# A nanobody against an SlmA-like repressor domain

The target was an actinomycete protein containing a tetracycline repressor SlmA-like C-terminal domain. The site was mostly helical, combining hydrophobic side chains with several acidic ones and an arginine near the N-terminus. The binder was a nanobody of 119 residues. All structures and binding changes described here were computed, not measured.

Target sequence: MRGSGRMAALQLIEAIDQHGAERVSQVRDVLVRHPDVRVQDLDVAAELVVGTVELNTHKLMATPHPVQVERVEKELVAMITRYLHGDR

Starting nanobody: QVKLQESGGGLVQPGESLTLSCAVSVRGAVIERAGWYRQAPGKQREMVASISILGITSYLDSVKGRFTVSRDNTKNTVKLQMNSLKPEDTAIYYCNAEIYRDDEDNNYWGQGTQVTVSS

Computed backbone of the complex, before any changes:
């Protein structure tokens, strides 16, 4: 299944990092490019992913610890991947 | 085949600046993590700067405030801005990156680019 890999989650995180004020629009565009994404409300999904990534990035930057950063990043990618996979 | 292509090295005077660039040779790849390493003659290779998928950076103490690592996901490149260069920054600089493509993670090294700061 094409949505089982991490590409969609990684591209979402890239879009958030690159596109400041246009983040939600860019995240939505990533979701549209991945036909295996199985979320019920694409606009809400984009906003939830942006909010989750932004909040955790801000927390990590406030108290940077290399091991903690790596662990959080891996779990964020995994969480987003599972959410997008549409486990119903 | 995925390759990392470095550019931007050269010969400069102390106090000058250089920008190194590292580009992924293929489309459809995501840089999960990247870093710049350097190796001077007779010394071990050392990490200079790194940047994660979230954009979180880390630096060697001796370059903090002078070097800045960044990523441009539109061009799928990683850059190292090197300001206030010193003779002790002379080395071959290597890009290293963990890249996700075709459902696989692989780690790659560039061939290196020479930075020489004359004294």
């Amino acid at each position: 299944m094409r949505g089982s890999g991490r590409m969609a989650a990684l591209q979402l995180i890239e879009a958030i990092d690159q596109h400041g004020a246009e983040r939600v629009s860019q995240v939505r565009d990533v979701l549209v490019r991945h036909p295996d994404v199985r979320v019920q409300d694409l606009d809400v999904a984009a906003e939830l992913v942006v909010g989750t990534v932004e909040l955790n990035t801000h927390k990590l930057m406030a108290t940077p610890h290399p091991v903690q950063v790596e662990r959080v990043e891996k779990e964020l990618v995994a969480m987003i991947t599972r959410y997008l996979h549409g486990d119903r | 085949q995925v390759k990392l292509q470095e550019s931007g090295g050269g010969l400069v005077q102390p106090g000058e600046s250089l920008t190194l660039s590292c580009a992924v040779s293929v489309r459809g790849a995501v840089i999960e993590r990247a870093g710049w390493y350097r190796q001077a003659p007779g010394k071990q290779r050392e990490m200079v700067a790194s940047i994660s998928i979230l954009g979180i950076t880390s630096y060697l103490d001796s370059v903090k405030g002078r070097f800045t690592v960044s990523r441009d996901n539109t061009k799928n490149t990683v850059k190292l801005q090197m300001n206030s260069l010193k003779p002790e920054d002379t080395a071959i600089y290597y890009c290293n990156a963990e890249i996700y493509r075709d459902d696989e993670d692989n780690n790659y090294w560039g061939q290196g680019t020479q930075v020489t700061v004359s004294s």

Residues are numbered sequentially along each chain, without an antibody numbering scheme.

In the starting model, CDR1 residues Val30 and Glu32 lay against target Leu10, with Glu32 also forming a salt bridge to target Arg6. In CDR2, Ser52, Ile53 and Leu54 gathered around target Glu73, while Ile56 rested on target Leu60, Met61 and Val69. Framework residues Arg71 and Asn73 met target Glu14. From CDR3, Tyr100 covered target Arg6, Met7 and Leu10, and Asp105 paired with the same arginine.

Each candidate was made from the parent sequence, meaning the best design up to that point, and compared with it.

## 1. Glu32 to Thr, Ser52 to Asn

The complex with Glu32 to Thr and Ser52 to Asn was predicted to be tighter than the starting one. Thr32 gave up the salt bridge to target Arg6 but stayed against target Leu10. Asn52 kept the hydrogen bond to target Glu73 and now packed against it too, while binder Val30 lost touch with target Met7 and Glu14. The longer amide may have fitted the glutamate better, though neither replacement was tested alone. Both entered the parent sequence.

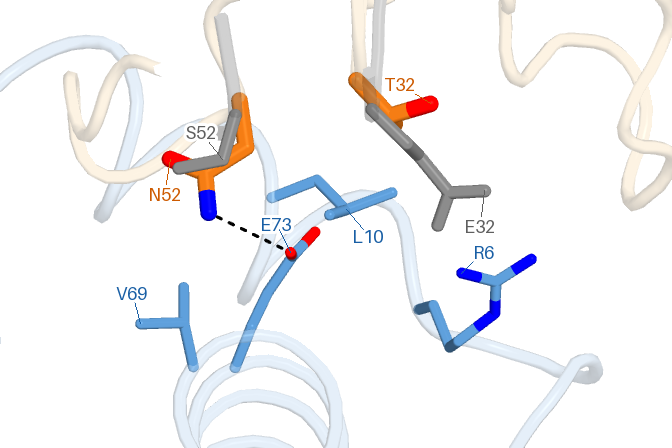
Glu32 to Thr and Ser52 to Asn near target Arg6, Leu10 and Glu73, with old side chains gray, new ones orange and target residues blue. Each close-up shows one of several predicted models, with close polar atoms joined by dashes; only those that persist from model to model count as bonds in the text.

## 2. Asn52 to Asp, Tyr100 to Leu

Following Asn52 to Asp and Tyr100 to Leu, predicted binding was impaired. Asp52 put a negative charge beside target Glu73, where the amide had made a hydrogen bond. Leu100 still reached target Met7 and Leu10, but lost the tyrosine's packing on target Arg6 and its hydrogen bond to the backbone of target Gly3. Binder Leu54 also slipped off target Leu76. Either replacement could have been costly, and neither was kept.

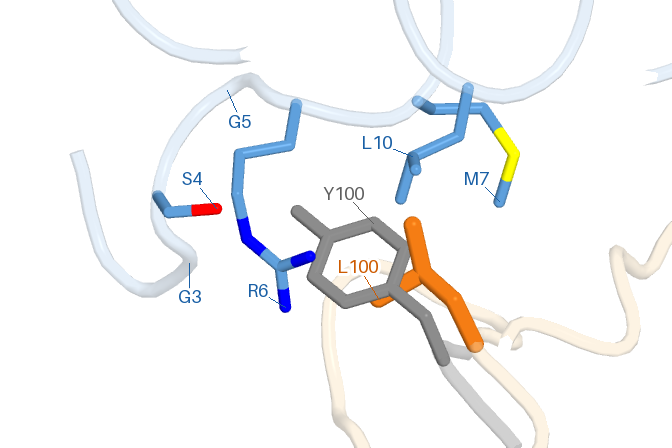
Tyr100 to Leu beside target Gly3, Arg6, Met7 and Leu10.

## 3. Ile31 to Leu, Tyr100 to Lys, Asp105 to Ser

Ile31 to Leu, Tyr100 to Lys and Asp105 to Ser made what was probably a far worse binder, for which no reliable complex emerged. Ile31 had only grazed target Glu14, so I suspected the CDR3 changes. Together they removed the ring and the acid that engaged target Arg6, and introduced a positive charge in their neighborhood.

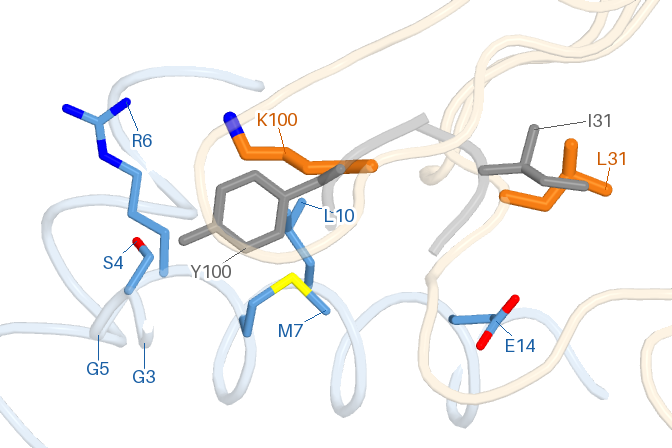
Tyr100 to Lys and Ile31 to Leu with target Arg6, Met7, Leu10 and Glu14.

## 4. Asn52 to His, Ile53 to Ser, Arg101 to Trp

In the model, Asn52 to His, Ile53 to Ser and Arg101 to Trp appeared to compromise binding severely, leaving the nanobody's placement uncertain. Ile53 had sat among target Ile13, Glu14 and Glu73, a space that a small, polar serine would fill poorly. Histidine may also have disturbed the hydrogen bond to target Glu73. Arg101 had merely brushed target Met7.

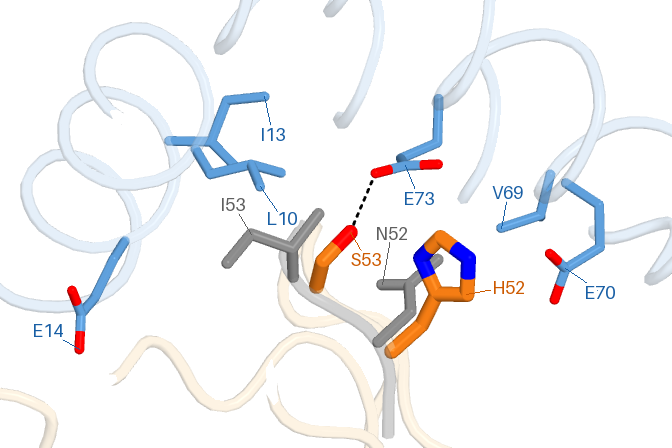
Ile53 to Ser and Asn52 to His near target Ile13, Glu14 and Glu73.

## 5. Tyr100 to Leu, Asp105 to Arg

The expected effect of Tyr100 to Leu with Asp105 to Arg was strongly detrimental. There was no dependable structure to inspect, but the chemistry suggested a cause: the parent's salt bridge to target Arg6 would become a meeting of like charges, just as the tyrosine packed against that arginine was removed.

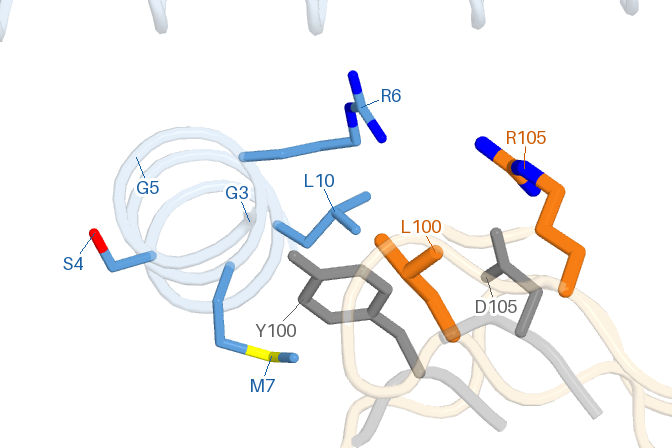
Tyr100 to Leu and Asp105 to Arg around target Arg6, Met7 and Leu10.

## 6. Ile31 to Arg, Leu54 to Ala, Tyr100 to Lys

The complex bearing Ile31 to Arg, Leu54 to Ala and Tyr100 to Lys was predicted to be much looser than the parent's, and its geometry was unresolved. Position 31 had been peripheral. Alanine, however, was probably too short to preserve Leu54's contacts with target Glu73 and Leu76, and lysine again took away the ring beside target Arg6. Two separate patches may have suffered at once.

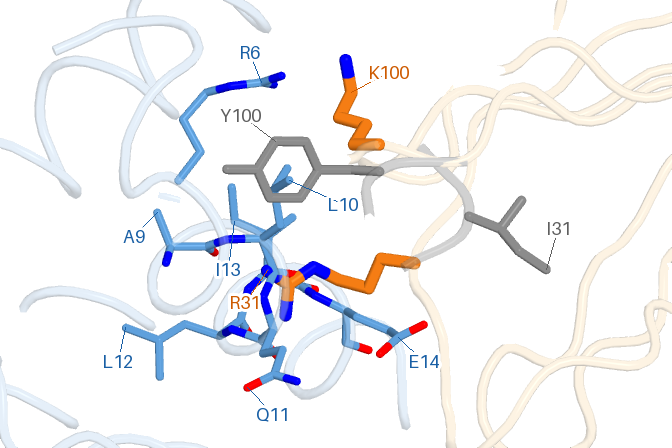
Tyr100 to Lys and Ile31 to Arg, overlaid on the parent's pose, near target Arg6, Leu10 and Glu14.

## 7. Asn52 to Asp, Tyr100 to Leu, Asp105 to Gly

After Asn52 to Asp, Tyr100 to Leu and Asp105 to Gly, modelled binding fell sharply. This differed from candidate 2 only by the glycine, yet that candidate had retained a defined binding mode and this one did not. With the tyrosine gone, Asp105's salt bridge may have been the main remaining hold on target Arg6, although glycine could also have loosened the loop.

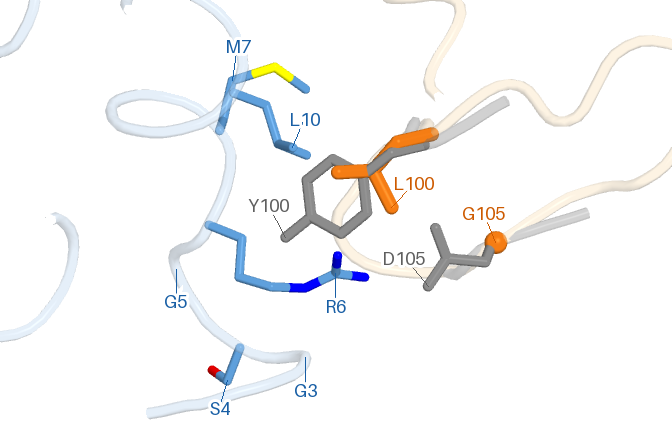
Tyr100 to Leu and Asp105 to Gly, overlaid on the parent's pose, near target Arg6, Met7 and Leu10.

## 8. Thr57 to Pro, Ser58 to Asn, Asp103 to Gln

Thr57 to Pro, Ser58 to Asn and Asp103 to Gln gave what was probably a better binder. Neither CDR2 position had touched the target consistently. Now Pro57 lay against target Met61 and Asn58 against target Pro66, extending the patch around binder Ile56. In CDR3, Gln103 exchanged the aspartate's contact with target Ser4 for a hydrogen bond to the backbone of target Gly3. The gain could not be assigned to any one replacement, and all three joined the parent sequence.

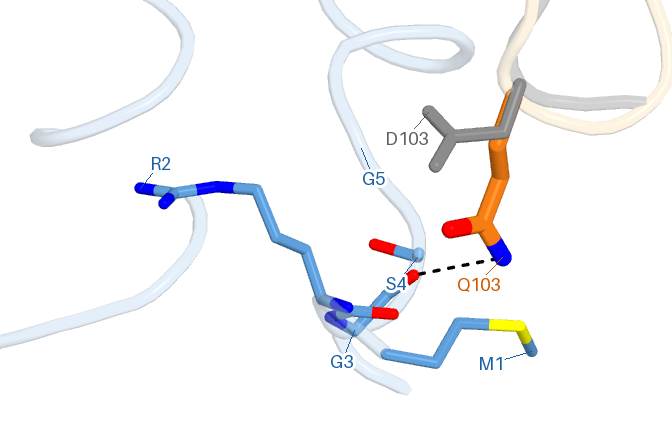
Asp103 to Gln beside target Arg2, Gly3 and Ser4.

## 9. Ile53 to Phe

Ile53 to Phe appeared to weaken binding in the model. The ring kept target Ile13 and Glu73 and reached Leu10, but lost Glu14, and binder Ile56 came away from target Thr57. The extra bulk may have shifted CDR2 enough to spoil its fit, so isoleucine stayed.

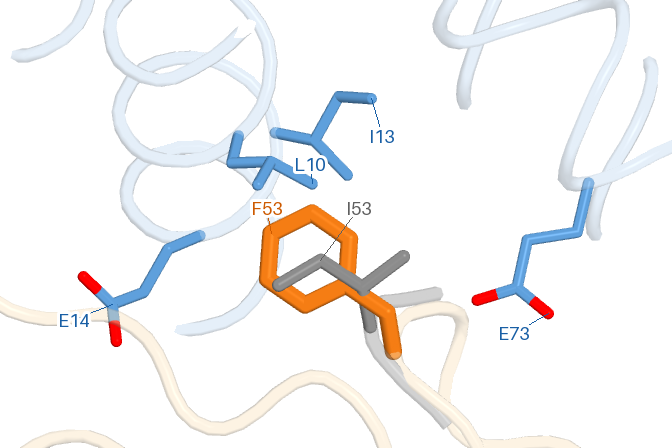
Ile53 to Phe among target Leu10, Ile13, Glu14 and Glu73.

## 10. Thr32 to Val, Ile53 to Gly, Leu54 to Glu

The predicted effect of Thr32 to Val, Ile53 to Gly and Leu54 to Glu was severely detrimental, with no credible docking arrangement. Valine was a modest change beside target Leu10. More likely, the harm came from deleting the side chain that covered target Ile13 and placing an acid where leucine had touched target Glu73 and Leu76.

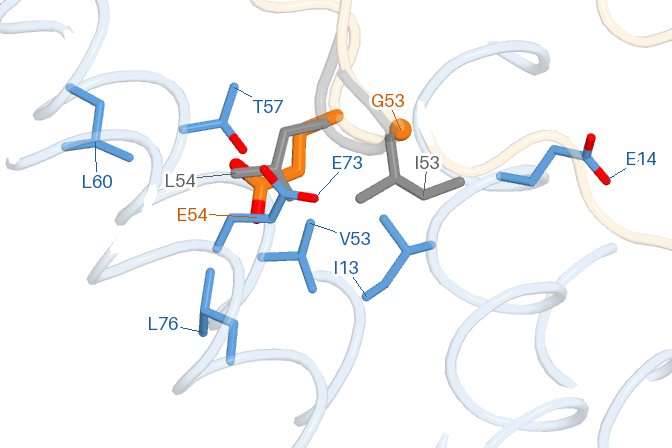
Leu54 to Glu and Ile53 to Gly, overlaid on the parent's pose, near target Ile13, Glu73 and Leu76.

## 11. Thr32 to Arg

With Thr32 to Arg, the modelled complex was likely looser than the parent's. The arginine kept the contact with target Leu10 and gained a salt bridge to target Glu73, while binder Arg71 picked up a backbone hydrogen bond with target Gln18. But Arg32 also came close to target Arg6, and that repulsion presumably outweighed the gains. Threonine was retained.

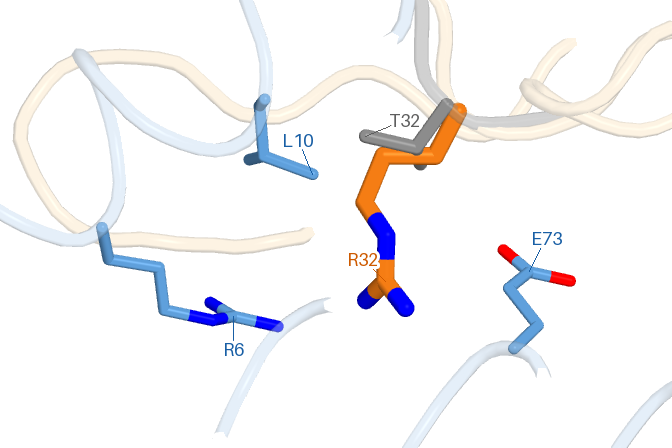
Thr32 to Arg with target Arg6, Leu10 and Glu73.

## 12. Gly55 to Asn, Arg101 to Leu, Asp105 to Tyr

Following Gly55 to Asn, Arg101 to Leu and Asp105 to Tyr, predicted binding was essentially unchanged. Asn55, like the glycine, only skimmed target Asp17, and position 101 had no persistent contact either way. Tyr105 traded the salt bridge for packing against target Arg6. The charge pair thus seemed dispensable here, with Tyr100 present and a ring in the acid's place. The parent sequence stood.

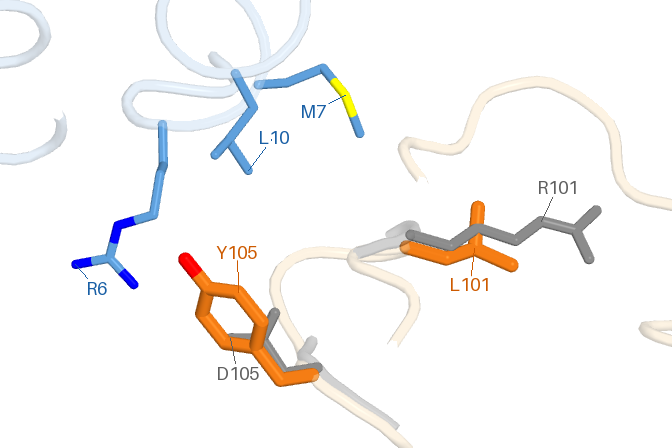
Asp105 to Tyr and Arg101 to Leu near target Arg6, Met7 and Leu10.

## 13. Arg33 to Phe

Arg33 to Phe probably made a worse binder, though neither side chain contacted the target consistently. Elsewhere, binder Val30 left target Gln11 and binder Asn58 left target Pro66, while binder Arg71 gained a salt bridge to target Asp17. The contacts offered no direct explanation, but loop support or long-range attraction to the acidic surface may have mattered. Arginine stayed.

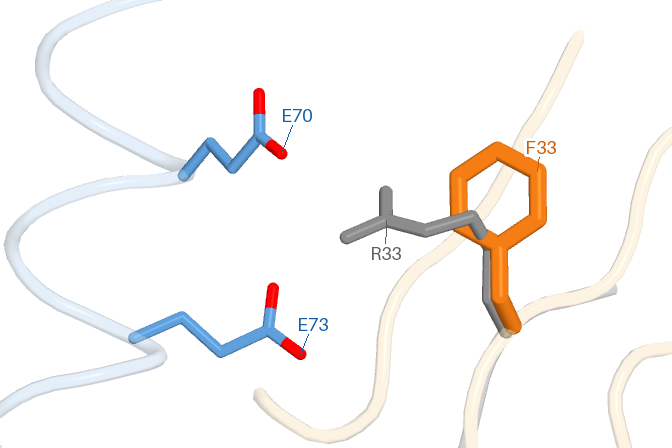
Arg33 to Phe with target Glu70 and Glu73.

## 14. Gly28 to Asp, Leu54 to Gly, Ile56 to Ser

The calculations suggested that Gly28 to Asp, Leu54 to Gly and Ile56 to Ser badly compromised binding, and they settled on no convincing complex. Gly28 had been at the fringe, near target Met7. Leu54 had covered target Glu73 and Leu76, and Ile56 had covered target Thr57, Leu60, Met61 and Val69. Shrinking both probably stripped away much of CDR2's hydrophobic contact.

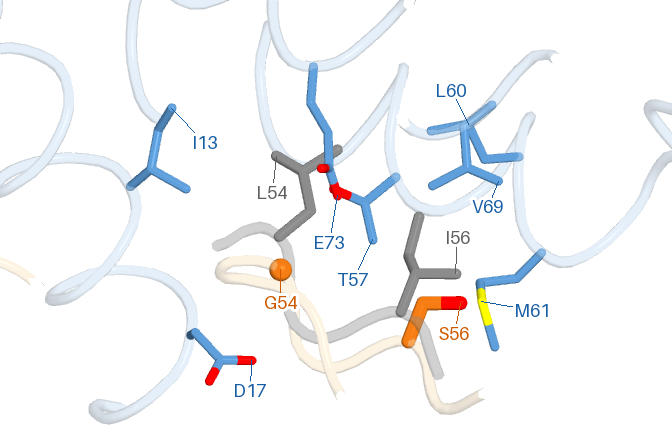
Leu54 to Gly and Ile56 to Ser near target Thr57, Leu60, Met61, Val69 and Glu73.

## 15. Ile56 to Met, Tyr100 to Met

The expected effect of Ile56 to Met and Tyr100 to Met was detrimental. Both methionines packed against the same target residues as their predecessors, but position 100 lost its hydrogen bond, in this parent to the backbone of target Arg6. Binder Asn58 left target Pro66, while binder Val30 gained target Glu14. The missing hydrogen bond or the more flexible side chains could have explained the decline, and neither replacement was kept.

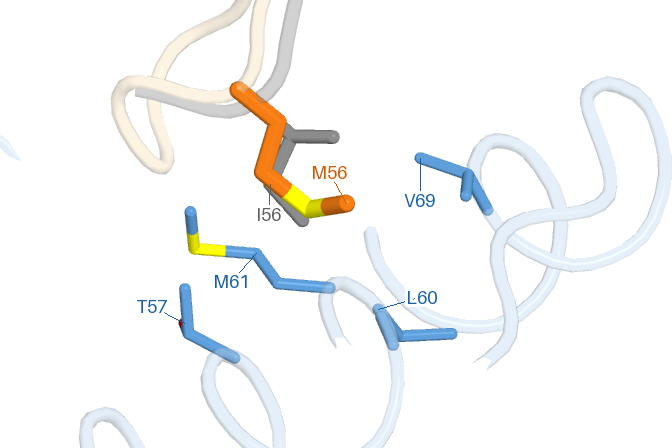
Ile56 to Met against target Thr57, Leu60, Met61 and Val69.

## 16. Val30 to Asp

The complex carrying Val30 to Asp was predicted to be looser than the parent's. Valine had rested on target Leu10 and Gln11, whereas aspartate made only glancing contact with target Met7. A new hydrogen bond from binder Asn73 to target Glu14 apparently did not compensate. A charged group seemed ill suited to this partly hydrophobic surface, and valine remained.

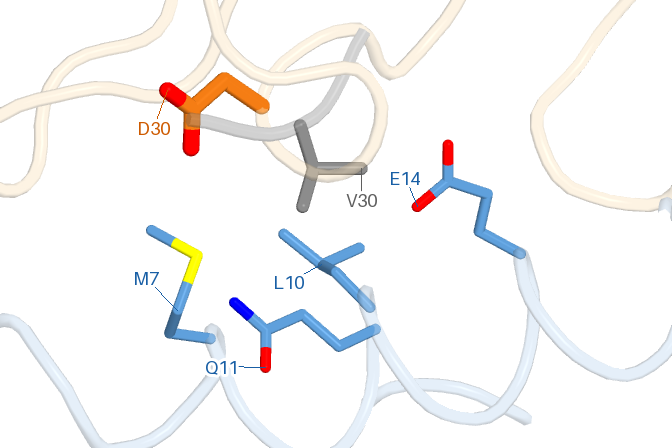
Val30 to Asp near target Met7, Leu10, Gln11 and Glu14.

## 17. Leu54 to Tyr, Asn58 to Ile

After Leu54 to Tyr and Asn58 to Ile, predicted binding was greatly impaired, and the nanobody could not be placed reliably. Tyrosine may have been too large for leucine's space beside target Glu73 and Leu76. Isoleucine could also have disturbed the contact with target Pro66, so the cause remained open.

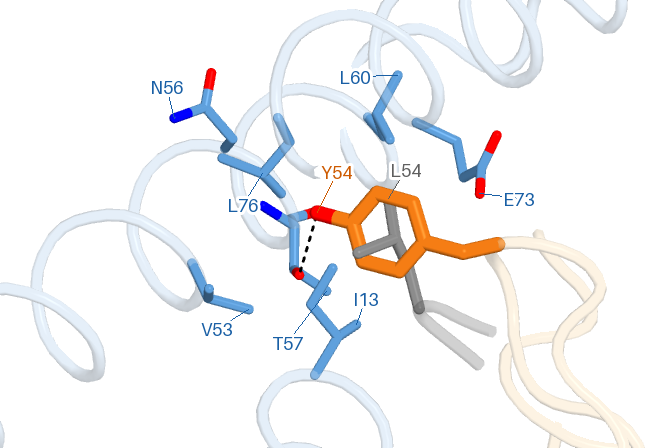
Leu54 to Tyr among target Val53, Thr57, Leu60, Glu73 and Leu76.

## 18. Gly55 to Arg

Gly55 to Arg probably made a better binder. Glycine had scarcely reached target Asp17, but arginine packed against it and formed a salt bridge. Asparagine had made no such connection in candidate 12, which suggested that length and positive charge were what counted. This replacement was carried forward.

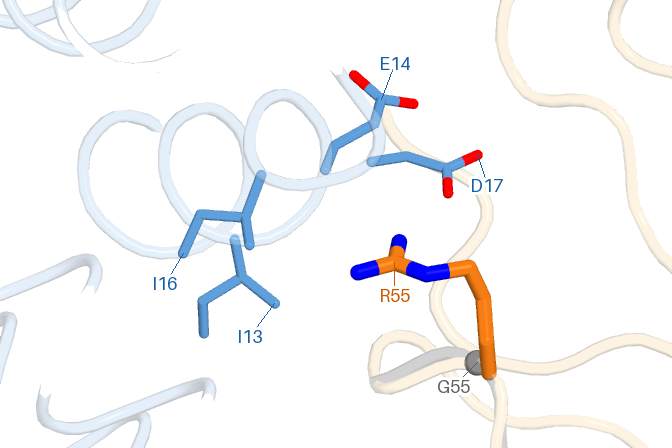
Gly55 to Arg near target Ile13, Glu14, Ile16 and Asp17.

## The final design

The best design was candidate 18, combining Glu32 to Thr, Ser52 to Asn, Gly55 to Arg, Thr57 to Pro, Ser58 to Asn and Asp103 to Gln. It was predicted to bind far better than the starting nanobody, although the modelled interface was only moderately certain.

Final nanobody: QVKLQESGGGLVQPGESLTLSCAVSVRGAVITRAGWYRQAPGKQREMVASINILRIPNYLDSVKGRFTVSRDNTKNTVKLQMNSLKPEDTAIYYCNAEIYRDQEDNNYWGQGTQVTVSS

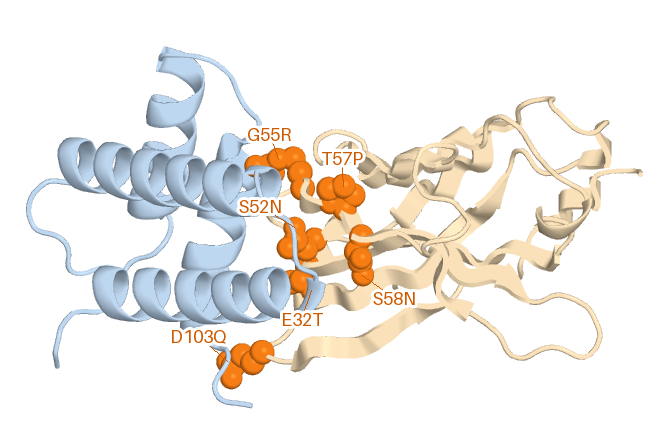
The final complex, with the target pale blue, the binder pale orange and side chains differing from the start as orange spheres.

## What the target wanted from a binder

The predictions favored a hydrophobic CDR2 core of closely matched size: Ile53 against target Leu10 and Ile13, Leu54 against target Leu76, and Ile56 against target Thr57, Leu60, Met61 and Val69. Binder Pro57 and Asn58 extended it to target Met61 and Pro66. Candidates with smaller, polar or aromatic residues in that core all fared worse, though only Phe53 was tested alone.

Around the core, the models favored a neutral hydrogen-bond donor at binder position 52 for target Glu73, arginine at 55 for target Asp17, and small uncharged side chains at 30 and 32 over target Leu10. In CDR3, they favored Tyr100, which covered target Arg6, Met7 and Leu10 while hydrogen-bonding to nearby backbone. Asp105, or possibly tyrosine there, completed the hold on target Arg6, and Gln103 lay alongside target Ser4.

The predictions argued against positive charge near target Arg6, acids at binder positions 30, 52 or 54, giving up Tyr100 and Asp105 together, and exchanging Arg33 for phenylalanine despite its lack of steady contact.